# Editing a minibinder against a cellobiose dehydrogenase cytochrome domain-containing protein

The target is a cellobiose dehydrogenase cytochrome domain-containing protein from Diaporthales.

Target sequence: MVSFKSLAAATLAAAPTAMGYINGFTAPATASAGSNISATLQTQSYSQNWKDFSIIWGISTPEYACDGCVGTQIGYTPLTGQEGVKYPYTFTEAVTIPVGTAAGDYILNAAIPYLVGASGVTDFSFYTSNITIS

Starting binder sequence: SLPFKSFSEMSERQKKSPLDILKYTLTQPVENEEQKRFVKEFREAIIADLKADLQDPDLSPEDRKMMEEFLKFVESQ

Backbone model:
């Protein structure tokens, strides 16, 4: 089953909700090998139970990138402690660029395993950002 | 079904990355009871999806073997 992410119904104004999901991220366009970068996660409200479990961070060279391909795993962010959060909101997470990463152009990947609905349908979301490592 | 769309329509790289994502998720150290419960729920959902997908009579022998090996791995966790 392909996962579907539904937006809240169109209204003049959407109230914050206790349910939602990560729908993207941004990150710096450049970083040094060995540095910590700050990725900004963006969320959207949702009308069903949605539980994002974690973020698996990876990098790929553009030659080897593909849809759903996390590449070389470089980090892992557990997503616990989200009780009481109202959607939509943004938050930041640190990602370390490994020491020894060759300088060049990369794609930073975020894969987010999740469960949705009362029966716990599982899949993962996948988002990317271009990054140049120096 | 598996959390990933139709294995037969994926390239070899696309098949490998979703499995690597799931393996990585299932093998990370858990730091608290919330994480432990979520990993358990996630593993159970994957097992159910794999078993349902393996009932498809149209799976290629290669895809069936891959799914069976992955199911064995997941059940051993």
């Amino acid at each position: 089953m392909v996962s579907f992410k539904s937006l809240a119904a169109a209204t003049l104004a959407a109230a914050p909700t206790a349910m939602g999901y990560i729908n993207g991220f941004t990150a710096p366009a450049t970083a040094s090998a060995g540095s910590n970068i700050s990725a900004t996660l963006q969320t959207q409200s949702y009308s069903q139970n949605w539980k994002d479990f974690s973020i698996i961070w990876g990098i790929s060279t553009p030659e080897y990138a593909c849809d759903g391909c996390v590449g070389t795993q470089i980090g892992y962010t557990p997503l616990t402690g989200q009780e009481g959060v109202k959607y939509p909101y943004t938050f930041t997470e640190a990602v370390t660029i490994p020491v020894g990463t060759a300088a060049g152009d990369y794609i930073l990947n975020a894969a987010i395993p999740y469960l949705v609905g009362a029966s716990g349908v599982t899949d993962f979301s996948f988002y990317t950002s271009n990054i140049t490592i120096s | 079904s598996l959390p990933f769309k139709s294995f037969s329509e994926m390239s070899e790289r696309q098949k490998k990355s979703p499995l690597d994502i799931l393996k990585y998720t299932l093998t990370q150290p858990v730091e608290n009871e919330e994480q432990k419960r979520f990993v358990k729920e996630f593993r159970e959902a994957i097992i159910a999806d794999l078993k349902a997908d393996l009932q498809d009579p149209d799976l290629s022998p290669e895809d069936r073997k891959m799914m069976e090996e992955f199911l064995k791995f997941v059940e051993s966790q």

All structures and binding effects described here are computed predictions, and none has been measured.

## Trial 1: S1V/F38L/F42E/A45L

With S1V/F38L/F42E/A45L, predicted binding goes down relative to the starting design, which remains the parent sequence. The edits alter the binder's N-terminus and helix 3, where two aromatic rings give way to leucine and a charged glutamate. Neither design has a reliable placement on the target, so contacts cannot explain the result.

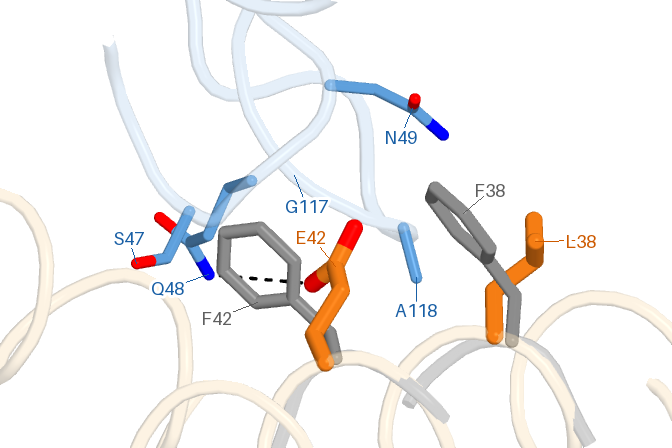
F42E and F38L near target S47, Q48 and N49, with the old binder overlaid on the new pose, old side chains in gray, new ones in orange and target residues in blue. Each close-up shows one of several predicted models, with close polar atoms joined by dashes; the description keeps to bonds found in a majority of the models.

## Trial 2: F4V/S17R/V39L/E41H

F4V/S17R/V39L/E41H gives a worse predicted binder and is set aside. It shrinks a hydrophobic residue in helix 1, puts a long cationic side chain in helix 2, and adds a little bulk and removes an acid in helix 3. The pose stays uncertain, leaving the cause unknown.

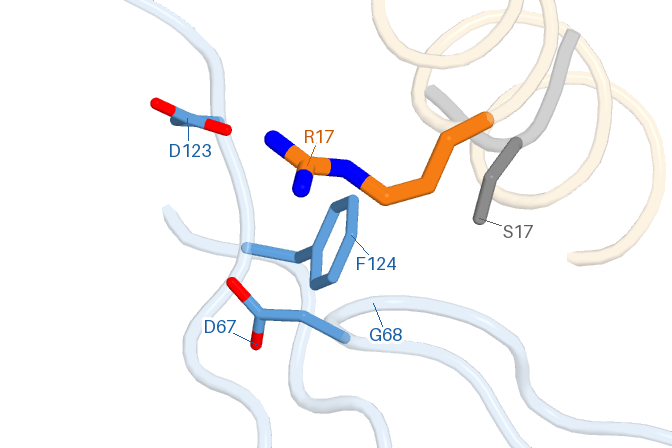
S17R with target D67, G68, D123 and F124, the old binder overlaid on the new pose.

## Trial 3: S1N/K5G/Q14M/E34T

Modelled binding deteriorates after S1N/K5G/Q14M/E34T, so the parent sequence stands. Glycine in helix 1 and β-branched threonine in helix 3 both favor helices less than the residues they replace. That could matter, but there are no dependable contacts to judge by.

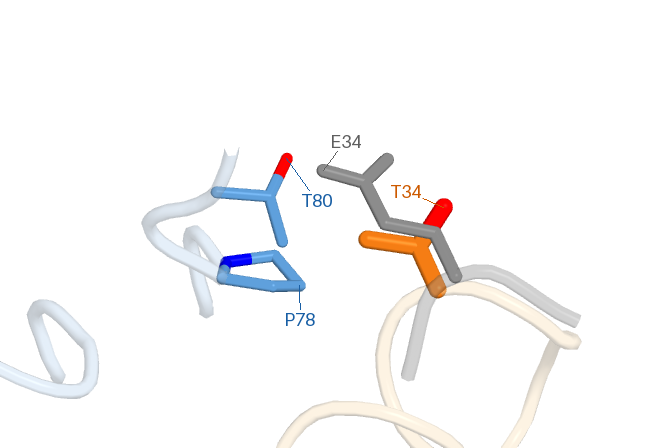
E34T with target P78 and T80, the old binder overlaid on the new pose.

## Trial 4: T25D

Computationally, the binder carrying T25D compares unfavorably with the parent sequence, and the edit is not kept. A small neutral side chain in helix 2 becomes an acid, which generally needs water or hydrogen-bond donors around it. Whether it finds them is unclear, since neither version settles convincingly on the target.

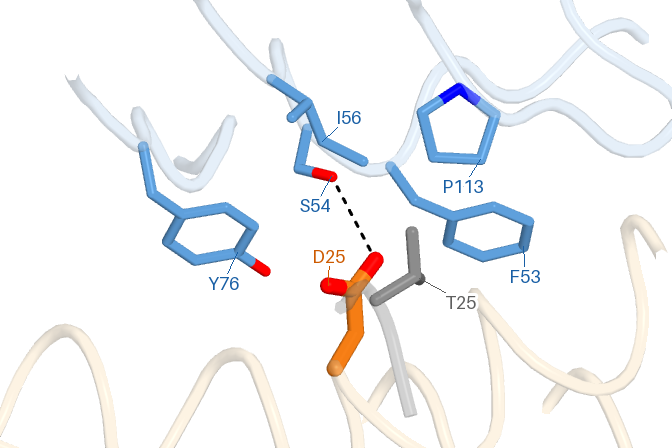
T25D with target F53, S54, I56, Y76 and P113.

## Trial 5: F4I/Q14D/I21E/F38I

The prediction places F4I/Q14D/I21E/F38I below the parent sequence, which is retained. Helices 1 and 3 each lose an aromatic ring, while helix 2 gains two acids, one replacing a hydrophobic isoleucine. No trustworthy interface emerges to account for the decline.

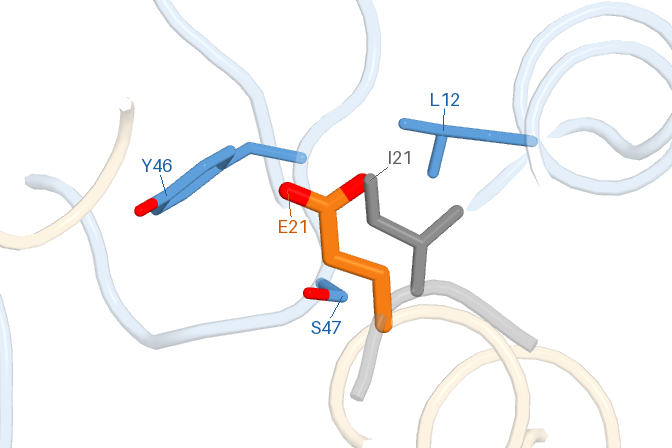
I21E with target L12, Y46 and S47, the old binder overlaid on the new pose.

## Trial 6: E34N

According to the prediction, E34N makes the binder worse at holding the target, and it is dropped. The edit shortens and neutralizes a side chain early in helix 3. Its partners on the target, if any, are unresolved both before and after.

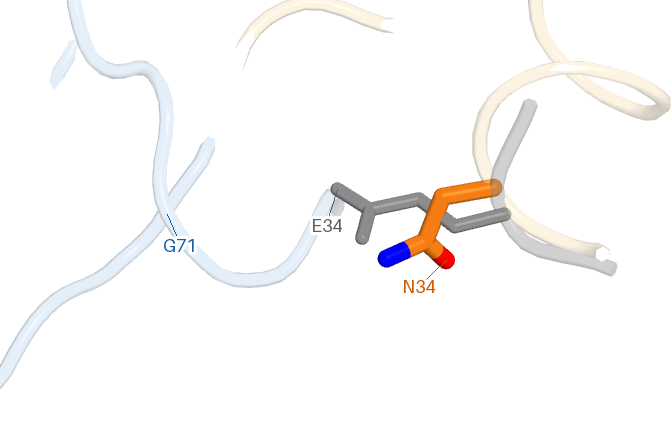
E34N with target G71, the old binder overlaid on the new pose.

## Trial 7: R13L/S17N/Q35N/F38T

For R13L/S17N/Q35N/F38T, expected binding falls, and the parent sequence is unchanged. Helix 2 loses a positive charge and gains an amide, while helix 3 gets a shorter amide and loses a ring. With the binding position still in doubt, none of this can be tied to a contact.

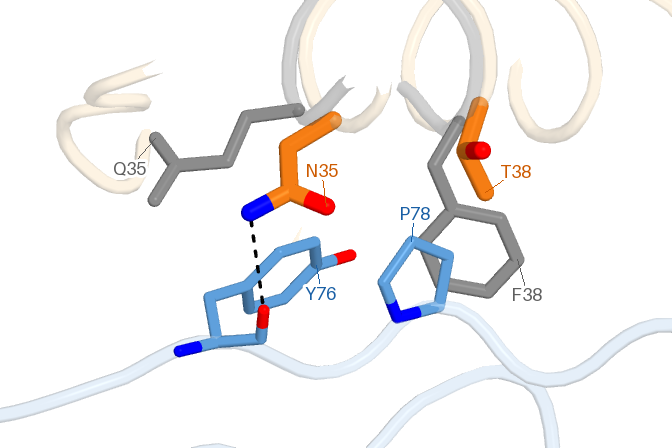
F38T and Q35N with target Y76 and P78, the old binder overlaid on the new pose.

## Trial 8: P3S/K5S/Q14E/F42K

P3S/K5S/Q14E/F42K yields a weaker binder in the model and is discarded. Two serines enter helix 1, an acid enters helix 2, and lysine replaces a phenylalanine in helix 3. Losing a large nonpolar side chain can cost packing, though the uncertain poses cannot confirm that here.

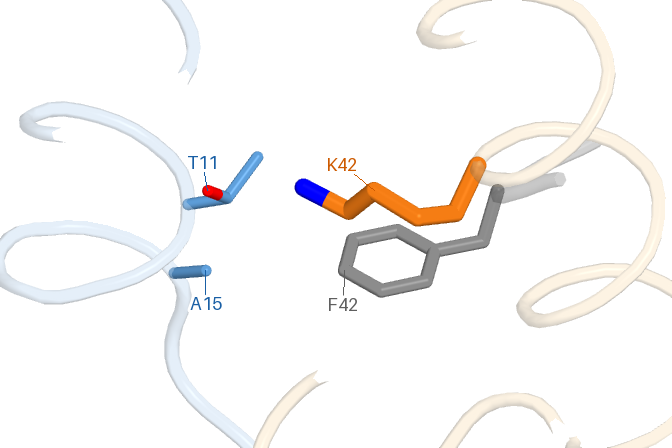
F42K with target T11 and A15, the old binder overlaid on the new pose.

## Trial 9: E34Y

Predicted binding declines after E34Y, so the starting design is still the parent sequence. Like asparagine at this helix 3 position, the bulky tyrosine brings no well-defined complex. Both edits remove a negative charge, but no contact shows that this is the reason.

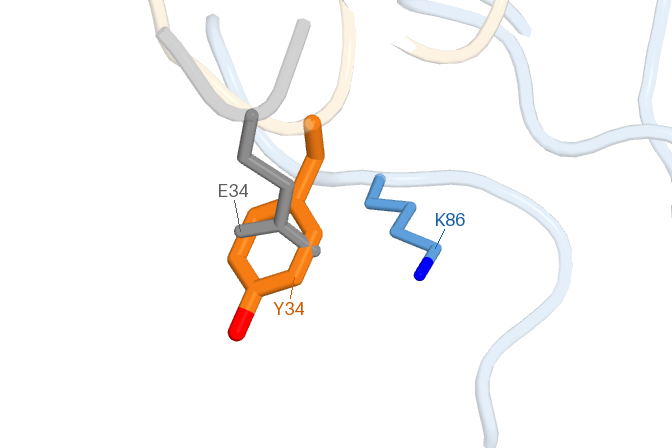
E34Y with target K86, the old binder overlaid on the new pose.

## Trial 10: P3L

In the computation, the binder carrying P3L compares favorably with the parent sequence and takes its place. The complex now has a credible pose, in which the binder's L3, in helix 1, rests against D123 and F124 on a target strand.

Leucine offers a nonpolar surface suited to a phenylalanine ring, and it restores the backbone NH that proline lacks. Either property may help. Because this is a single edit, the gain belongs to position 3.

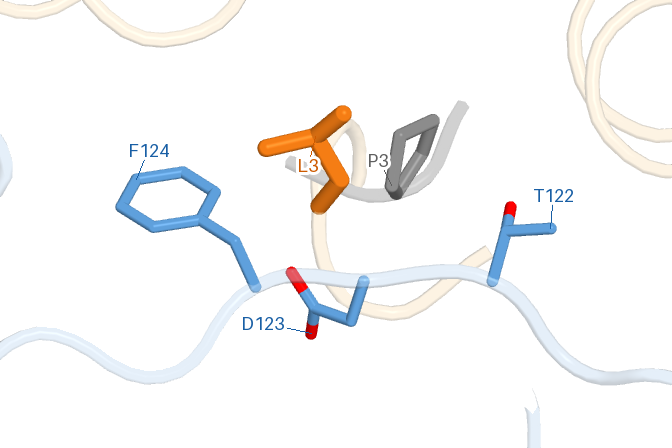
P3L with target T122, D123 and F124.

## Trial 11: A45F

A45F falls below the new parent sequence in predicted binding and is not adopted. The binder's A45, in helix 3, only grazes target L115, G120 and T122. That might look like room to fill, yet with phenylalanine the pose becomes unreliable. A plausible reading is that the space suits a methyl group but cannot take a ring.

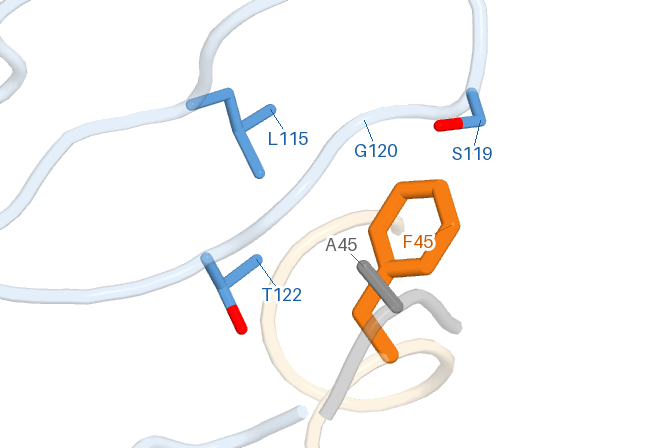
A45F with target L115, S119, G120 and T122.

## Trial 12: Q14N

Q14N is predicted to loosen the binder's hold, so the parent sequence keeps its glutamine. From helix 2, Q14 lies against C66 in a target loop. Asparagine has the same amide on a side chain one carbon shorter, and the variant has no dependable pose. Reduced reach or asparagine's lower helix preference could be responsible.

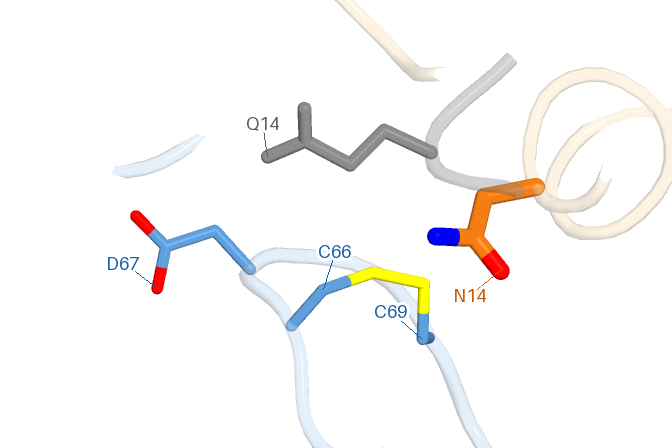
Q14N with target C66, D67 and C69.

## Trial 13: E31F

With E31F, modelled binding drops, and the edit is left behind. The binder's E31 sits in the loop between helices 2 and 3 and just brushes target P78. Aromatic rings often stack well on proline, but here the complex loses its defined arrangement. So slight an original contact does little to explain why.

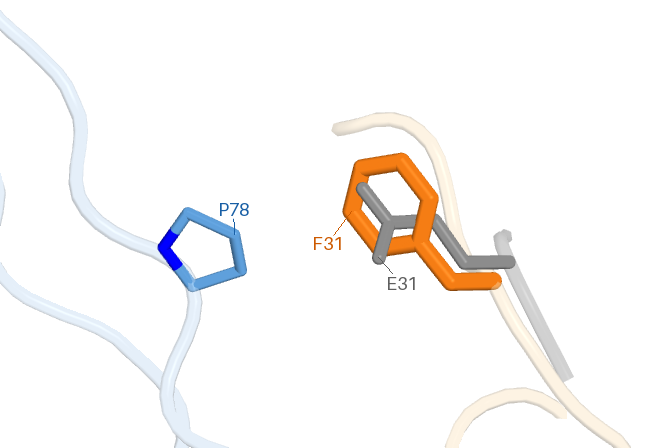
E31F with target P78, the variant overlaid on the earlier design's pose.

## Trial 14: K5S/P18A/I21L/T25D

K5S/P18A/I21L/T25D gives a far better predicted binder and becomes the parent sequence, with P3L retained. Position 5 in helix 1 has no lasting target contact in either form. The other three edits lie in helix 2.

The binder's P18 packed against target F124, which A18 only skims. I21 met target V70, A111 and F124, whereas L21 keeps V70 and F124, leaves A111 and adds I56 and F126. Leucine branches farther from the backbone and may fit this hydrophobic patch better. T25 lay against target F53 and P113. D25 instead contacts I56 and Y76 and hydrogen-bonds to S54 and Y76, whose hydroxyls are natural partners for a carboxylate.

Unedited binder residues adjust too. L2 gains target V121, L22 gains F124, and F38 trades L115 for T80. Q14 stops packing on target C66, and S17 loses a hydrogen bond to the V70 backbone.

No single edit can claim the gain. T25D alone was predicted to be worse in trial 4, so any benefit from the aspartate probably depends on its sequence context.

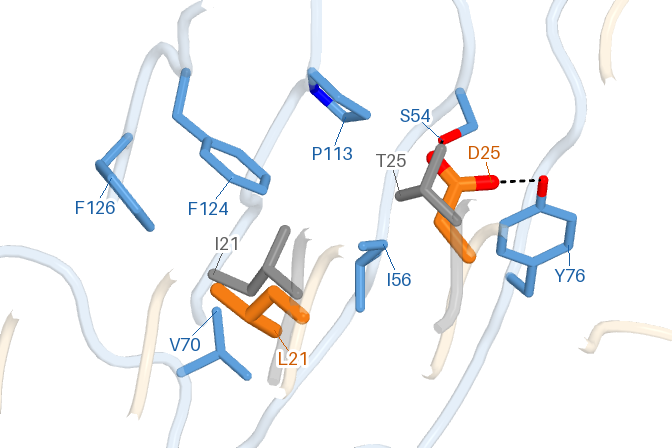
I21L and T25D with target S54, I56, V70, Y76, P113, F124 and F126.

## Trial 15: L3A/L22M/Y24S/D49Y

Computed binding deteriorates sharply after L3A/L22M/Y24S/D49Y, and the parent sequence stays. In that parent, the binder's L3 and L22 both lean on target F124, and L3 forms a backbone-to-backbone hydrogen bond with T122. Binder Y24, in helix 2, covers target I56, Q73 and Y76. Binder D49, in helix 3, hydrogen-bonds to both the side chain and backbone of T122.

The variant cannot be placed with confidence. Alanine and serine offer much less packing surface, methionine is more flexible than leucine, and tyrosine is unlikely to reproduce a compact carboxylate's bonds. Any of these could contribute.

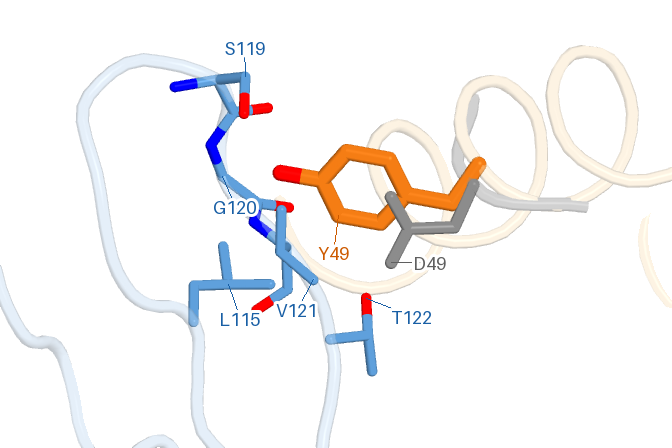
D49Y with target L115 and S119 through T122, the variant overlaid on the earlier design's pose.

## Trial 16: S17L/Q35S/A45Q/D49T

In the model, the binder carrying S17L/Q35S/A45Q/D49T compares very poorly with the parent sequence and is not carried forward. The binder's S17, in helix 2, hydrogen-bonds to the backbone of target G68 and touches C69. Along helix 3, Q35 contacts target P78 and T80, A45 contacts L115, and D49 bonds to T122.

After the edits, no reliable pose remains. Leucine has no hydroxyl, serine lacks glutamine's reach, and threonine is shorter than aspartate and uncharged. Glutamine at position 45 may cause crowding, as suspected for phenylalanine, but the four effects cannot be separated.

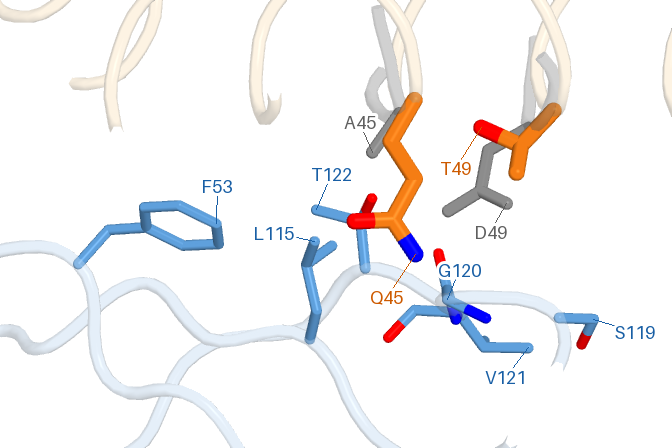
D49T and A45Q with target F53, L115 and S119 through T122, the variant overlaid on the earlier design's pose.

## Trial 17: S1G/D25F/F42N/K72E

The prediction puts S1G/D25F/F42N/K72E far below the parent sequence, which is kept. Binder positions 1 and 72, at the N-terminus and in helix 4, make no persistent target contact before or after. F25 still meets target I56 and picks up P113, but loses the aspartate's hydrogen bonds to S54 and Y76. In helix 3, N42 contacts and hydrogen-bonds to target T122 but gives up the phenylalanine's packing against F53 and P113.

The pose shifts, and the binder also loses L2's contact with target V121, L3's backbone bond to T122 and S17's bond to G68. The likeliest explanation is mismatched chemistry, with a ring facing hydroxyls and a small amide facing a nonpolar patch, although neither edit is tested alone.

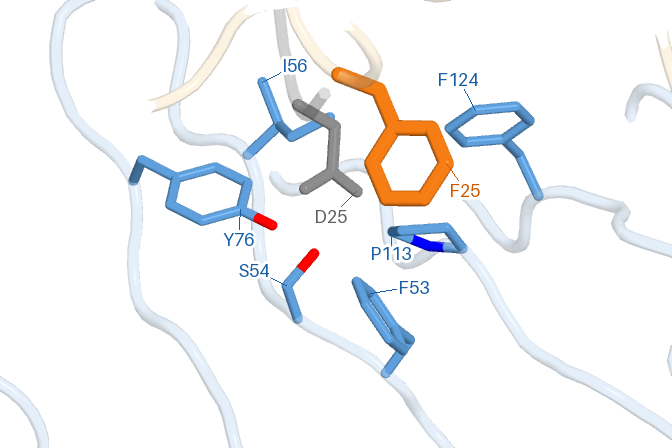
D25F with target F53, S54, I56, Y76, P113 and F124.

## What this target wants from a binder

The best design overall comes from trial 14 and carries P3L/K5S/P18A/I21L/T25D. It has a confidently modelled interface and is predicted to bind far better than the starting design.

Final binder sequence: SLLFSSFSEMSERQKKSALDLLKYDLTQPVENEEQKRFVKEFREAIIADLKADLQDPDLSPEDRKMMEEFLKFVESQ

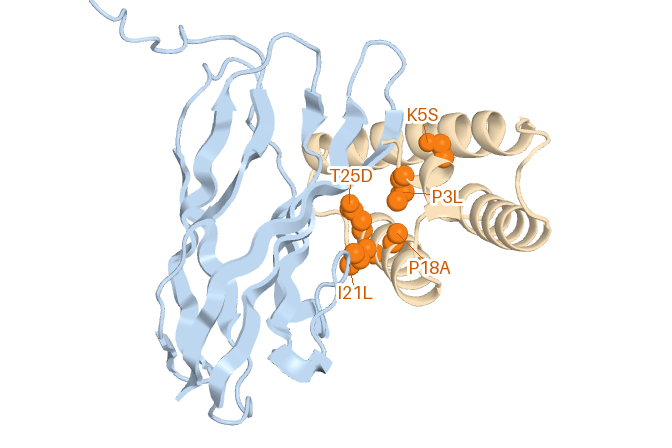
The final complex, with the target in pale blue, the binder in pale orange and side chains that differ from the start as orange spheres.

The predictions favor nonpolar packing in two areas. Binder L3, L21 and L22 gather around target F124, with L21 also reaching I56, V70 and F126, and L2 meeting V121. Binder F38 and F42 flank target F53, extending to L79 and P113 respectively. Nearby, aromatic Y24 covers target I56 and Y76. Of these residues, only L3 is supported by a single-edit gain.

Around that packing, the modelled interface favors well-placed polar groups. Binder D25 pairs with target S54 and Y76, D49 bonds to T122, and E41 forms a salt bridge with K51. Binder R13, Q14 and S17 hydrogen-bond to the backbone of target Y64, D67 and G68, while E34 and Q35 sit against the target's P78 to G81 stretch.

The predictions favor keeping binder position 45 small, position 14 glutamine and position 31 glutamate, and avoiding proline at position 3. More tentatively, since the evidence comes from combined edits, they argue against shrinking L3, Y24 or F42, or replacing the hydrogen-bonding side chains of S17, D25 and D49 in the final design.